The target is the mycothiol-dependent maleylpyruvate isomerase metal-binding domain-containing protein from Brachybacterium.

Target sequence: MDSPAPGIDAPAPFVRREREALADDLVGFGPDAPTILDGWSAAELLEHLLVREHGVLAAAAARSPLAPLRRRGQEALASFGELTWAQQVAIFRAGHRRFSPLHAADRALNTVEYLVHHEDLRRARPGWEPRALPEADERTVWKYLGLMSRLLIRAGVDVVLVGPSGGLRVPARGGQSHGSVRVHGAPTELLLWAFGRDRVARVRLEGEADALLALREADRGF

Starting minibinder: DDFSDSRLRFYVNSDDGSSYSLEFYISLTEEEEEEIKEDDVKEFFKSMGFESDDDDVEIGLKDGELYVTVDTDDEDKFLDYVANVFKAIFR

Backbone model:
């Protein structure tokens, strides 16, 4: 029996492991499972993920006010509706195809998207609990949160994300701060909060009342 | 799908201080080229939050492509445009 190649035994990248974990839960929960996103079942969540990976510009086109472009985008999206649930899961599990239009930070963006949408599915279920991710994966989440925090958190106050490894300052948008808020949590919880998943993110906010109120009004996530 | 020549790119230049670029291009079919006019393209990108009267923003229709580009040294403005694109795509 030949020895396994080193790459065969090495841990798969976090982004791939999270994709597989999300696919496993999609299979286990089924297409009618709720998500925390208003109006979305697991079926809508998976279709959304497939469209983003195989036709992200088709998704943008389908939202266009330009009728011929909208029709082309909608036709590209409709082809996923002809697939069975099992086929859709299999395509998603197989991973990203060529022609991704999102070049920079592809791994970071995909990792956080899979992680957040996985929790959208998981945390809609009664009795859900936070996952125990490997420590290295939590550090990777913290790293990606640092890279994306200014994109995700668009507030008129300074925000300091406080995790196990220290603080991560997100300056107030527009250069003029109306105060400061500290947001405490594990990296995954802070990521969920940064994506606007307030109902299920296990974080603790600390700051003056006016700053806290201003932060509640702020745009977060996408 | 038939969007293979379309592209969305983000750039950060840290060597000279911060400058930021966004490029968003969609290649049109021949039928779309006949129907879509430059004012229509401006309305499309306006619906995604791009300001056509922003000097940092160029919206146009050329060589069978509709496009928007942003070139700015205003990081907050840039990140707001990026967030609007992501909302249109990822929701």
């Amino acid at each position: 029996m030949d020895s396994p190649a080193p790459g065969i035994d090495a841990p798969a990248p976090f982004v791939r492991r999270e994709r597989e974990a999300l696919a496993d839960d999609l299979v286990g929960f089924g297409p009618d499972a709720p998500t925390i996103l208003d109006g979305w079942s697991a079926a809508e969540l998976l279709e959304h993920l497939l469209v983003r990976e195989h036709g992200v510009l088709a998704a943008a086109a389908a939202r266009s006010p330009l009728a011929p472009l909208r029709r082309r985008g909608q036709e590209a999206l409709a082809s996923f509706g002809e697939l069975t649930w099992a086929q859709q899961v299999a395509i998603f599990r197989a991973g990203h195809r060529r022609f991704s239009p999102l070049h920079a930070a592809d791994r970071a963006l995909n990792t956080v998207e899979y992680l957040v949408h996985h929790e959208d599915l998981r945390r809609a279920r009664p009795g859900w609990e936070p996952r125990a991710l490997p420590e290295a994966d939590e550090r990777t989440v913290w790293k990606y949160l640092g890279l994306m925090s200014r994109l995700l958190i668009r507030a008129g106050v300074d925000v300091v994300l406080v995790g196990p490894s220290g603080g991560l300052r997100v300056p107030a948008r527009g250069g003029q701060s109306h105060g400061s808020v500290r947001v405490h949590g594990a990296p995954t919880e802070l990521l969920l909060w940064a994506f606007g998943r307030d109902r299920v993110a296990r974080v603790r906010l600390e700051g003056e009342a006016d700053a806290l109120l201003a932060l509640r009004e702020a745009d977060r996530g996408f | 799908d038939d969007f293979s020549d379309s592209r969305l790119r983000f750039y950060v230049n840290s060597d000279d201080g911060s400058s930021y670029s966004l490029e968003f291009y969609i290649s049109l079919t021949e039928e779309e080229e006949e129907e879509i006019k430059e004012d229509d393209v401006k309305e499309f990108f306006k619906s995604m939050g791009f300001e056509s009267d922003d000097d940092d923003v160029e919206i146009g229709l050329k060589d069978g492509e509709l496009y928007v580009t942003v070139d700015t040294d205003d990081e907050d403005k840039f990140l707001d445009y990026v967030a609007n694109v992501f909302k249109a795509i990822f929701r």

Every structure and outcome here is a computed prediction, not an experimental measurement.

Q: Does Asp1Asn in the binder hurt or help binding?

A: Neither, by prediction, so the starting design remains the incumbent. The mutation removes a negative charge from the binder's N-terminal loop, where neither side chain makes lasting contact with the target.

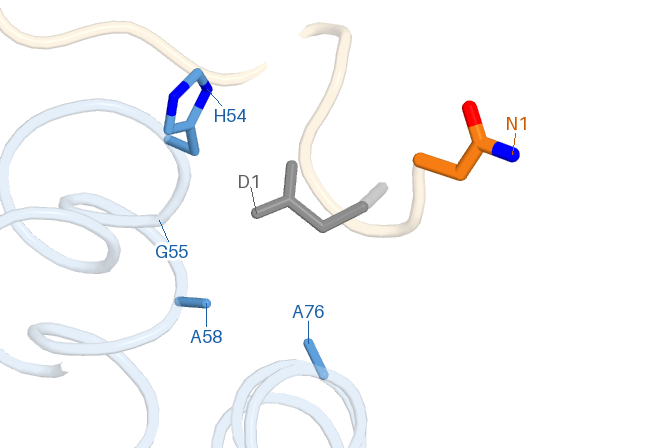
Asp1Asn, with the old side chain in gray, the new one in orange, and target residues His54, Gly55, Ala58 and Ala76 in blue. Only one of the repeated predictions is pictured each time, with dashes for its possible hydrogen bonds; the text goes by what most predictions agree on, which may be fewer bonds.

Q: How does Arg9Lys alter the interaction with the target?

A: The modelled interaction is essentially unaltered, and the incumbent stays. Arg9, on the binder's first strand, only grazes target Pro101. Lysine keeps the charge and gives up that marginal contact.

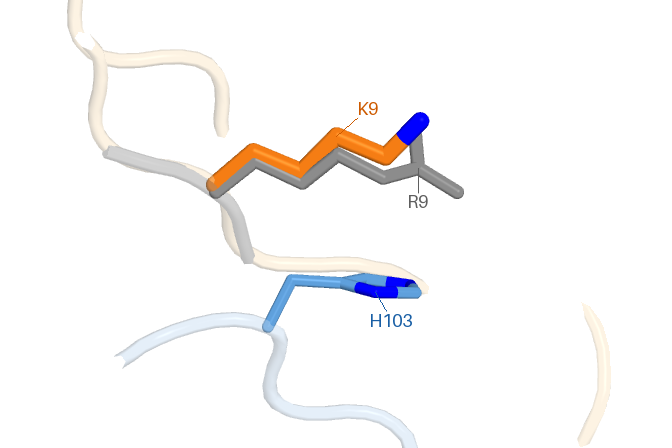
Arg9Lys, shown with target His103.

Q: Does Phe3Pro improve complementarity at the interface?

A: No, predicted binding is about the same, and Phe3 is kept. This binder loop residue lies against target Leu57, Ala58, Ala61, Arg72 and Gly73, whereas proline holds on to none of them. Binder Phe44 and Phe86 pick up target Leu69 and Leu109 respectively, which may compensate.

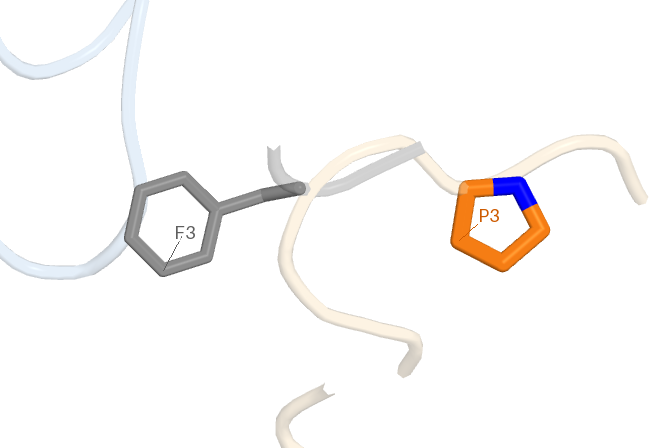
Phe3Pro, with the old binder overlaid on the new pose and no target residue near enough to draw.

Q: Is Ile36Val + Glu75Ser something I'd regret ordering?

A: Not really; computed binding hardly moves, and the incumbent stands. Loop residue Ile36 rests on target Leu66 and Pro68, which the shorter valine only brushes. On the binder's third helix, Ser75 replaces a salt bridge to target Arg150 with a hydrogen bond, perhaps an adequate substitute.

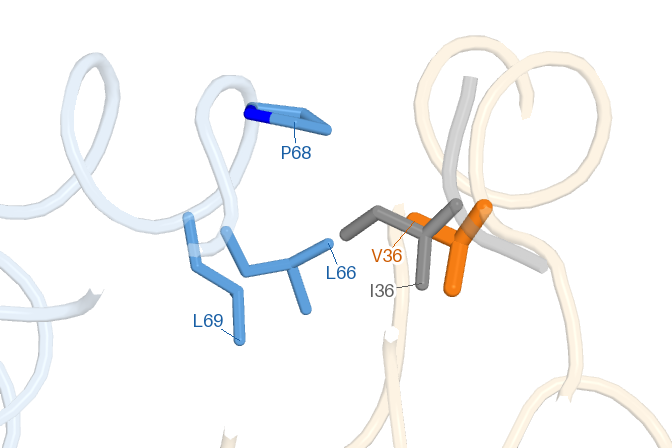
Ile36Val, shown with target Leu66, Pro68 and Leu69.

Q: Does Ile89Ala sacrifice binding strength?

A: Yes, predicted strength drops, so the mutant is set aside. Ile89, on the binder's third helix, fits against Val56 and Ala60 of a target helix. Alanine reaches only Val56, and probably leaves this hydrophobic patch underfilled.

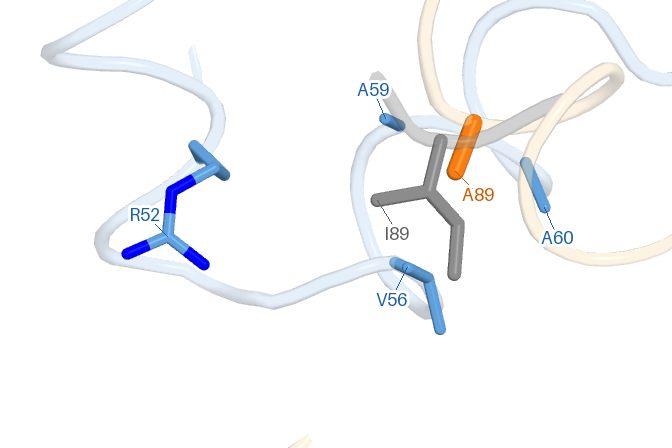
Ile89Ala, shown with target Arg52, Val56, Ala59 and Ala60.

Q: How would you characterise the impact of Asp1Phe + Phe86Leu on the bound state?

A: The modelled bound state is destabilised, and the incumbent stays. The new Phe1 reaches target His54 and Phe80, but its loop loses a backbone hydrogen bond to target Arg72 and some packing on Gly73 and Leu57. On the third helix, Leu86 keeps target Phe222 and lets go of Leu151. This mutant alone cannot apportion the blame.

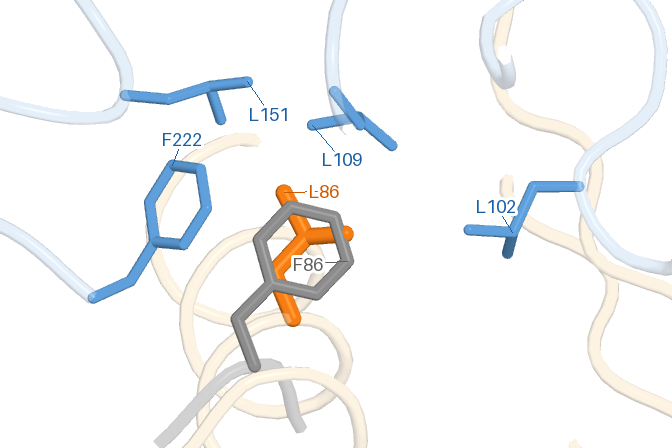
Phe86Leu in the double mutant, shown with target Leu102, Leu109, Leu151 and Phe222.

Q: Does Phe3Leu hurt or help binding?

A: Neither, in the prediction, so Phe3 stays. Like proline, leucine loses the ring's contacts while packing adjusts elsewhere, with binder Ile26 moving from target Leu69 to Leu57. Both mutants suggest that a residue can touch plenty of surface and still be dispensable.

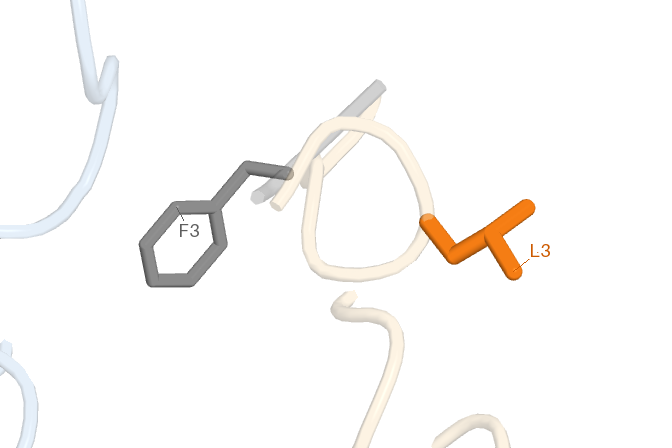
Phe3Leu, with the old binder overlaid on the new pose and no target residue near enough to draw.

Q: How does Glu32Arg alter the interaction with the target?

A: The predicted interaction is greatly diminished, and the mutant is dropped. Glu32, on the binder's first helix, forms a salt bridge with target Arg72 and lies against Pro68 and Leu69. Arginine would bring positive charges together, so repulsion is a likely cause, though the mutant cannot be placed reliably enough to read its contacts.

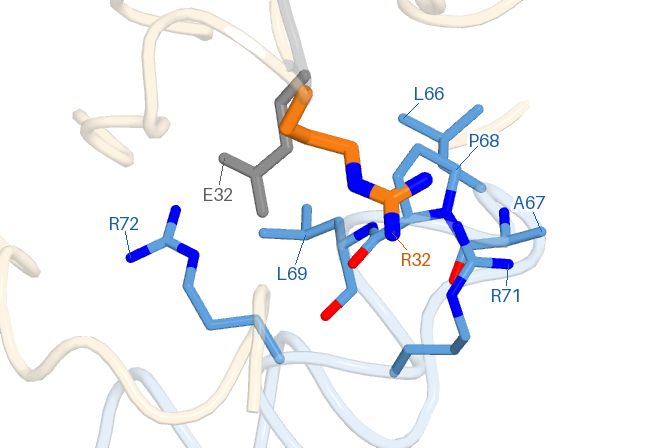
Glu32Arg overlaid on the earlier design's pose, with target residues including Pro68, Leu69, Arg71 and Arg72.

Q: Does Glu32Lys + Phe44Leu improve complementarity at the interface?

A: No, computed binding is far worse, and the incumbent holds. The binder shifts, and Lys32 finds no stable partner. Position 44, on the second helix, trades the target's Ser64, Pro65 and Leu66 for Ala60. Given Glu32Arg, charge reversal is the main suspect, but Phe44Leu may contribute.

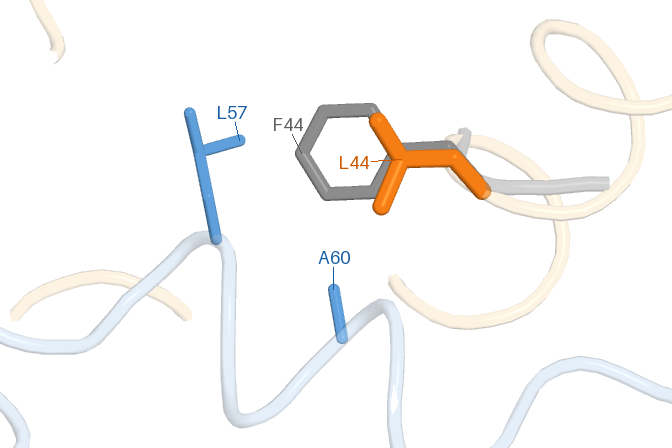
Phe44Leu, with the old binder overlaid on the new pose, shown with target Leu57 and Ala60.

Q: Would I regret ordering Arg91His?

A: Not really; expected binding is about the same, and the incumbent is retained. The binder's terminal Arg91 sits near another positive residue, target Arg63, which histidine just skims. Easing that repulsion brings no evident benefit, perhaps because a chain end can move away.

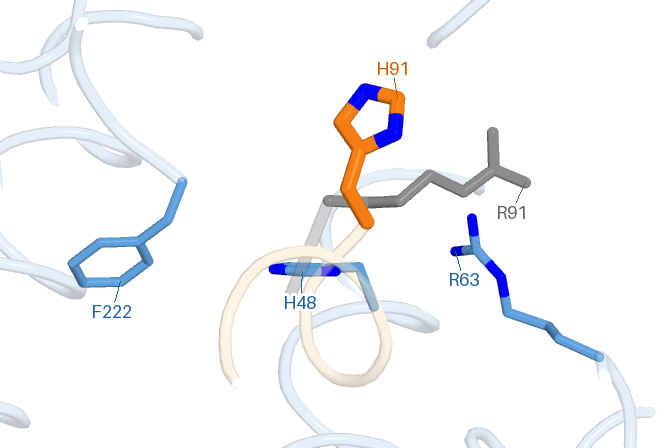
Arg91His, shown with target His48, Arg63 and Phe222.

Q: Does Phe86Leu on its own sacrifice binding strength?

A: No, predicted strength improves, and this mutant becomes the incumbent. Leucine again keeps target Phe222 and loses Leu151, while a backbone hydrogen bond to target Arg63 passes from binder Ala88 to Ile89. These contacts don't readily explain the gain. The result does point to Asp1Phe as the liability in the earlier pair.

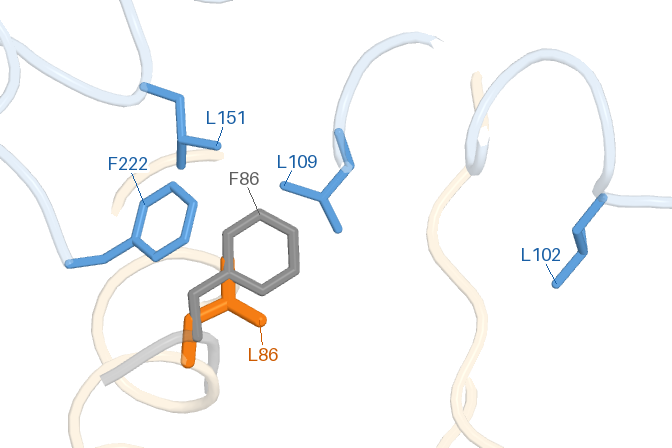
Phe86Leu alone, shown with target Leu102, Leu109, Leu151 and Phe222.

Q: What is the impact of adding Asp2Ser on the bound state?

A: The computed bound state is stabilised, so Ser2 joins Leu86 in the incumbent. Either residue in this loop leans on target Arg72 and hydrogen-bonds to it through the backbone. Far away, binder Ala88 regains its backbone bond to target Arg63, but the local contacts offer no explanation.

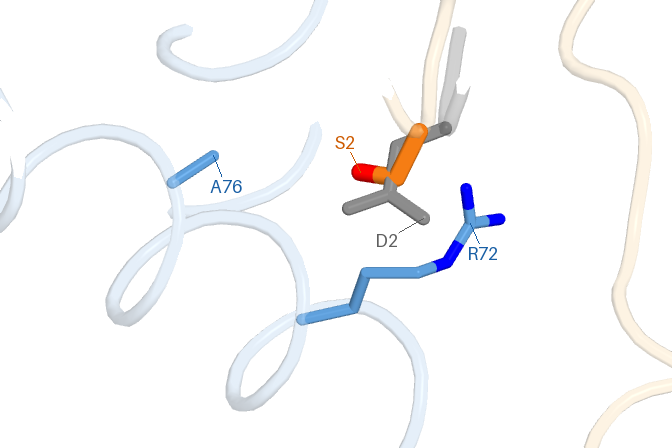
Asp2Ser, shown with target Arg72 and Ala76.

Q: Does Tyr11Asp hurt or help binding?

A: Neither, as modelled, and the incumbent is unchanged. Swapping an aromatic ring for a short acid is drastic chemistry, but neither residue steadily engages the target from this spot on the binder's first strand.

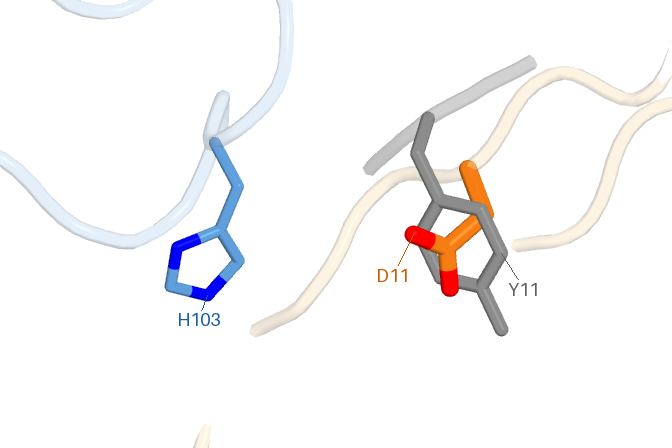
Tyr11Asp, shown with target His103.

Q: How does Ile89Leu alter the interaction with the target?

A: The predicted interaction is diminished, so Ile89 stays. Like alanine, leucine retains target Val56 but misses Ala60. Since leucine matches isoleucine in size, the patch seems to need a particular shape as well as hydrophobic bulk, plausibly isoleucine's branch close to the backbone.

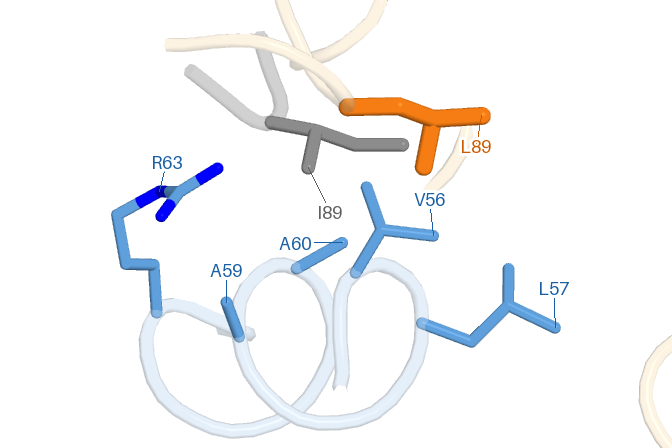
Ile89Leu, shown with target Val56, Leu57, Ala59, Ala60 and Arg63.

Q: Does Glu43Ile + Ala88Lys improve complementarity at the interface?

A: Yes, predicted binding improves, and both mutations enter the incumbent. On the second helix, Ile43 keeps glutamate's contact with target Pro65 and may suit its nonpolar ring better. Binder Ser47 gains that proline as Phe44 loses it. On the third helix, Lys88 gives up the backbone bond to target Arg63, while Ile89 gains target Ala59. Neither mutation is tried alone, so the credit can't be divided.

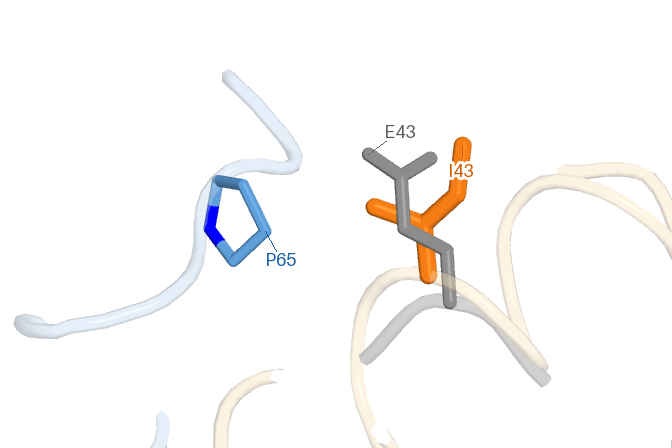
Glu43Ile, shown with target Pro65.

The best design carries Asp2Ser + Glu43Ile + Phe86Leu + Ala88Lys. It is predicted to bind far better than the start, with a confidently modelled interface.

Final sequence: DSFSDSRLRFYVNSDDGSSYSLEFYISLTEEEEEEIKEDDVKIFFKSMGFESDDDDVEIGLKDGELYVTVDTDDEDKFLDYVANVLKKIFR

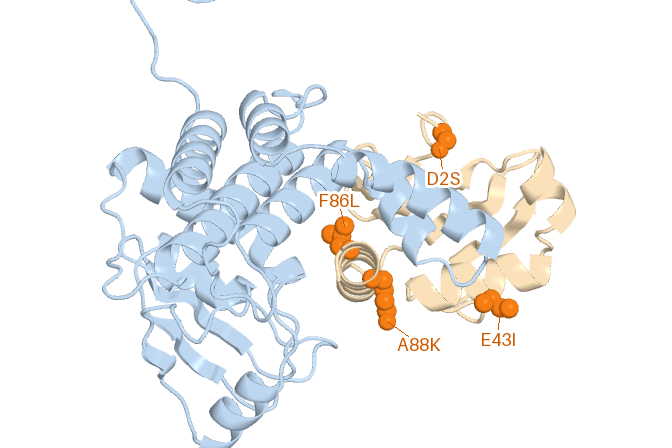
The final complex, with the target in pale blue, the binder in pale orange and the mutated side chains as orange spheres.

What does this target want from a binder? The predictions most clearly favor glutamate at binder position 32, facing target Arg72, and isoleucine at 89, against target Ala60. They prefer leucine to phenylalanine at 86, beside target Phe222, and serine to aspartate at 2. Ile43, on target Pro65, is favored together with Lys88.

The modelled interface also sets binder Phe24 against target Leu57, binder Phe44 against target Leu66 and Leu69, and binder Asp76 and Asp80 opposite target Arg173, though no mutant isolates their worth. Binder positions 3, 9, 11 and 91 tolerate the replacements tried, as do 36 and 75 together.

Above all, the predictions argue against a positive charge at binder position 32. They also disfavor a smaller or differently branched side chain at 89 and, probably, a bulky aromatic at position 1.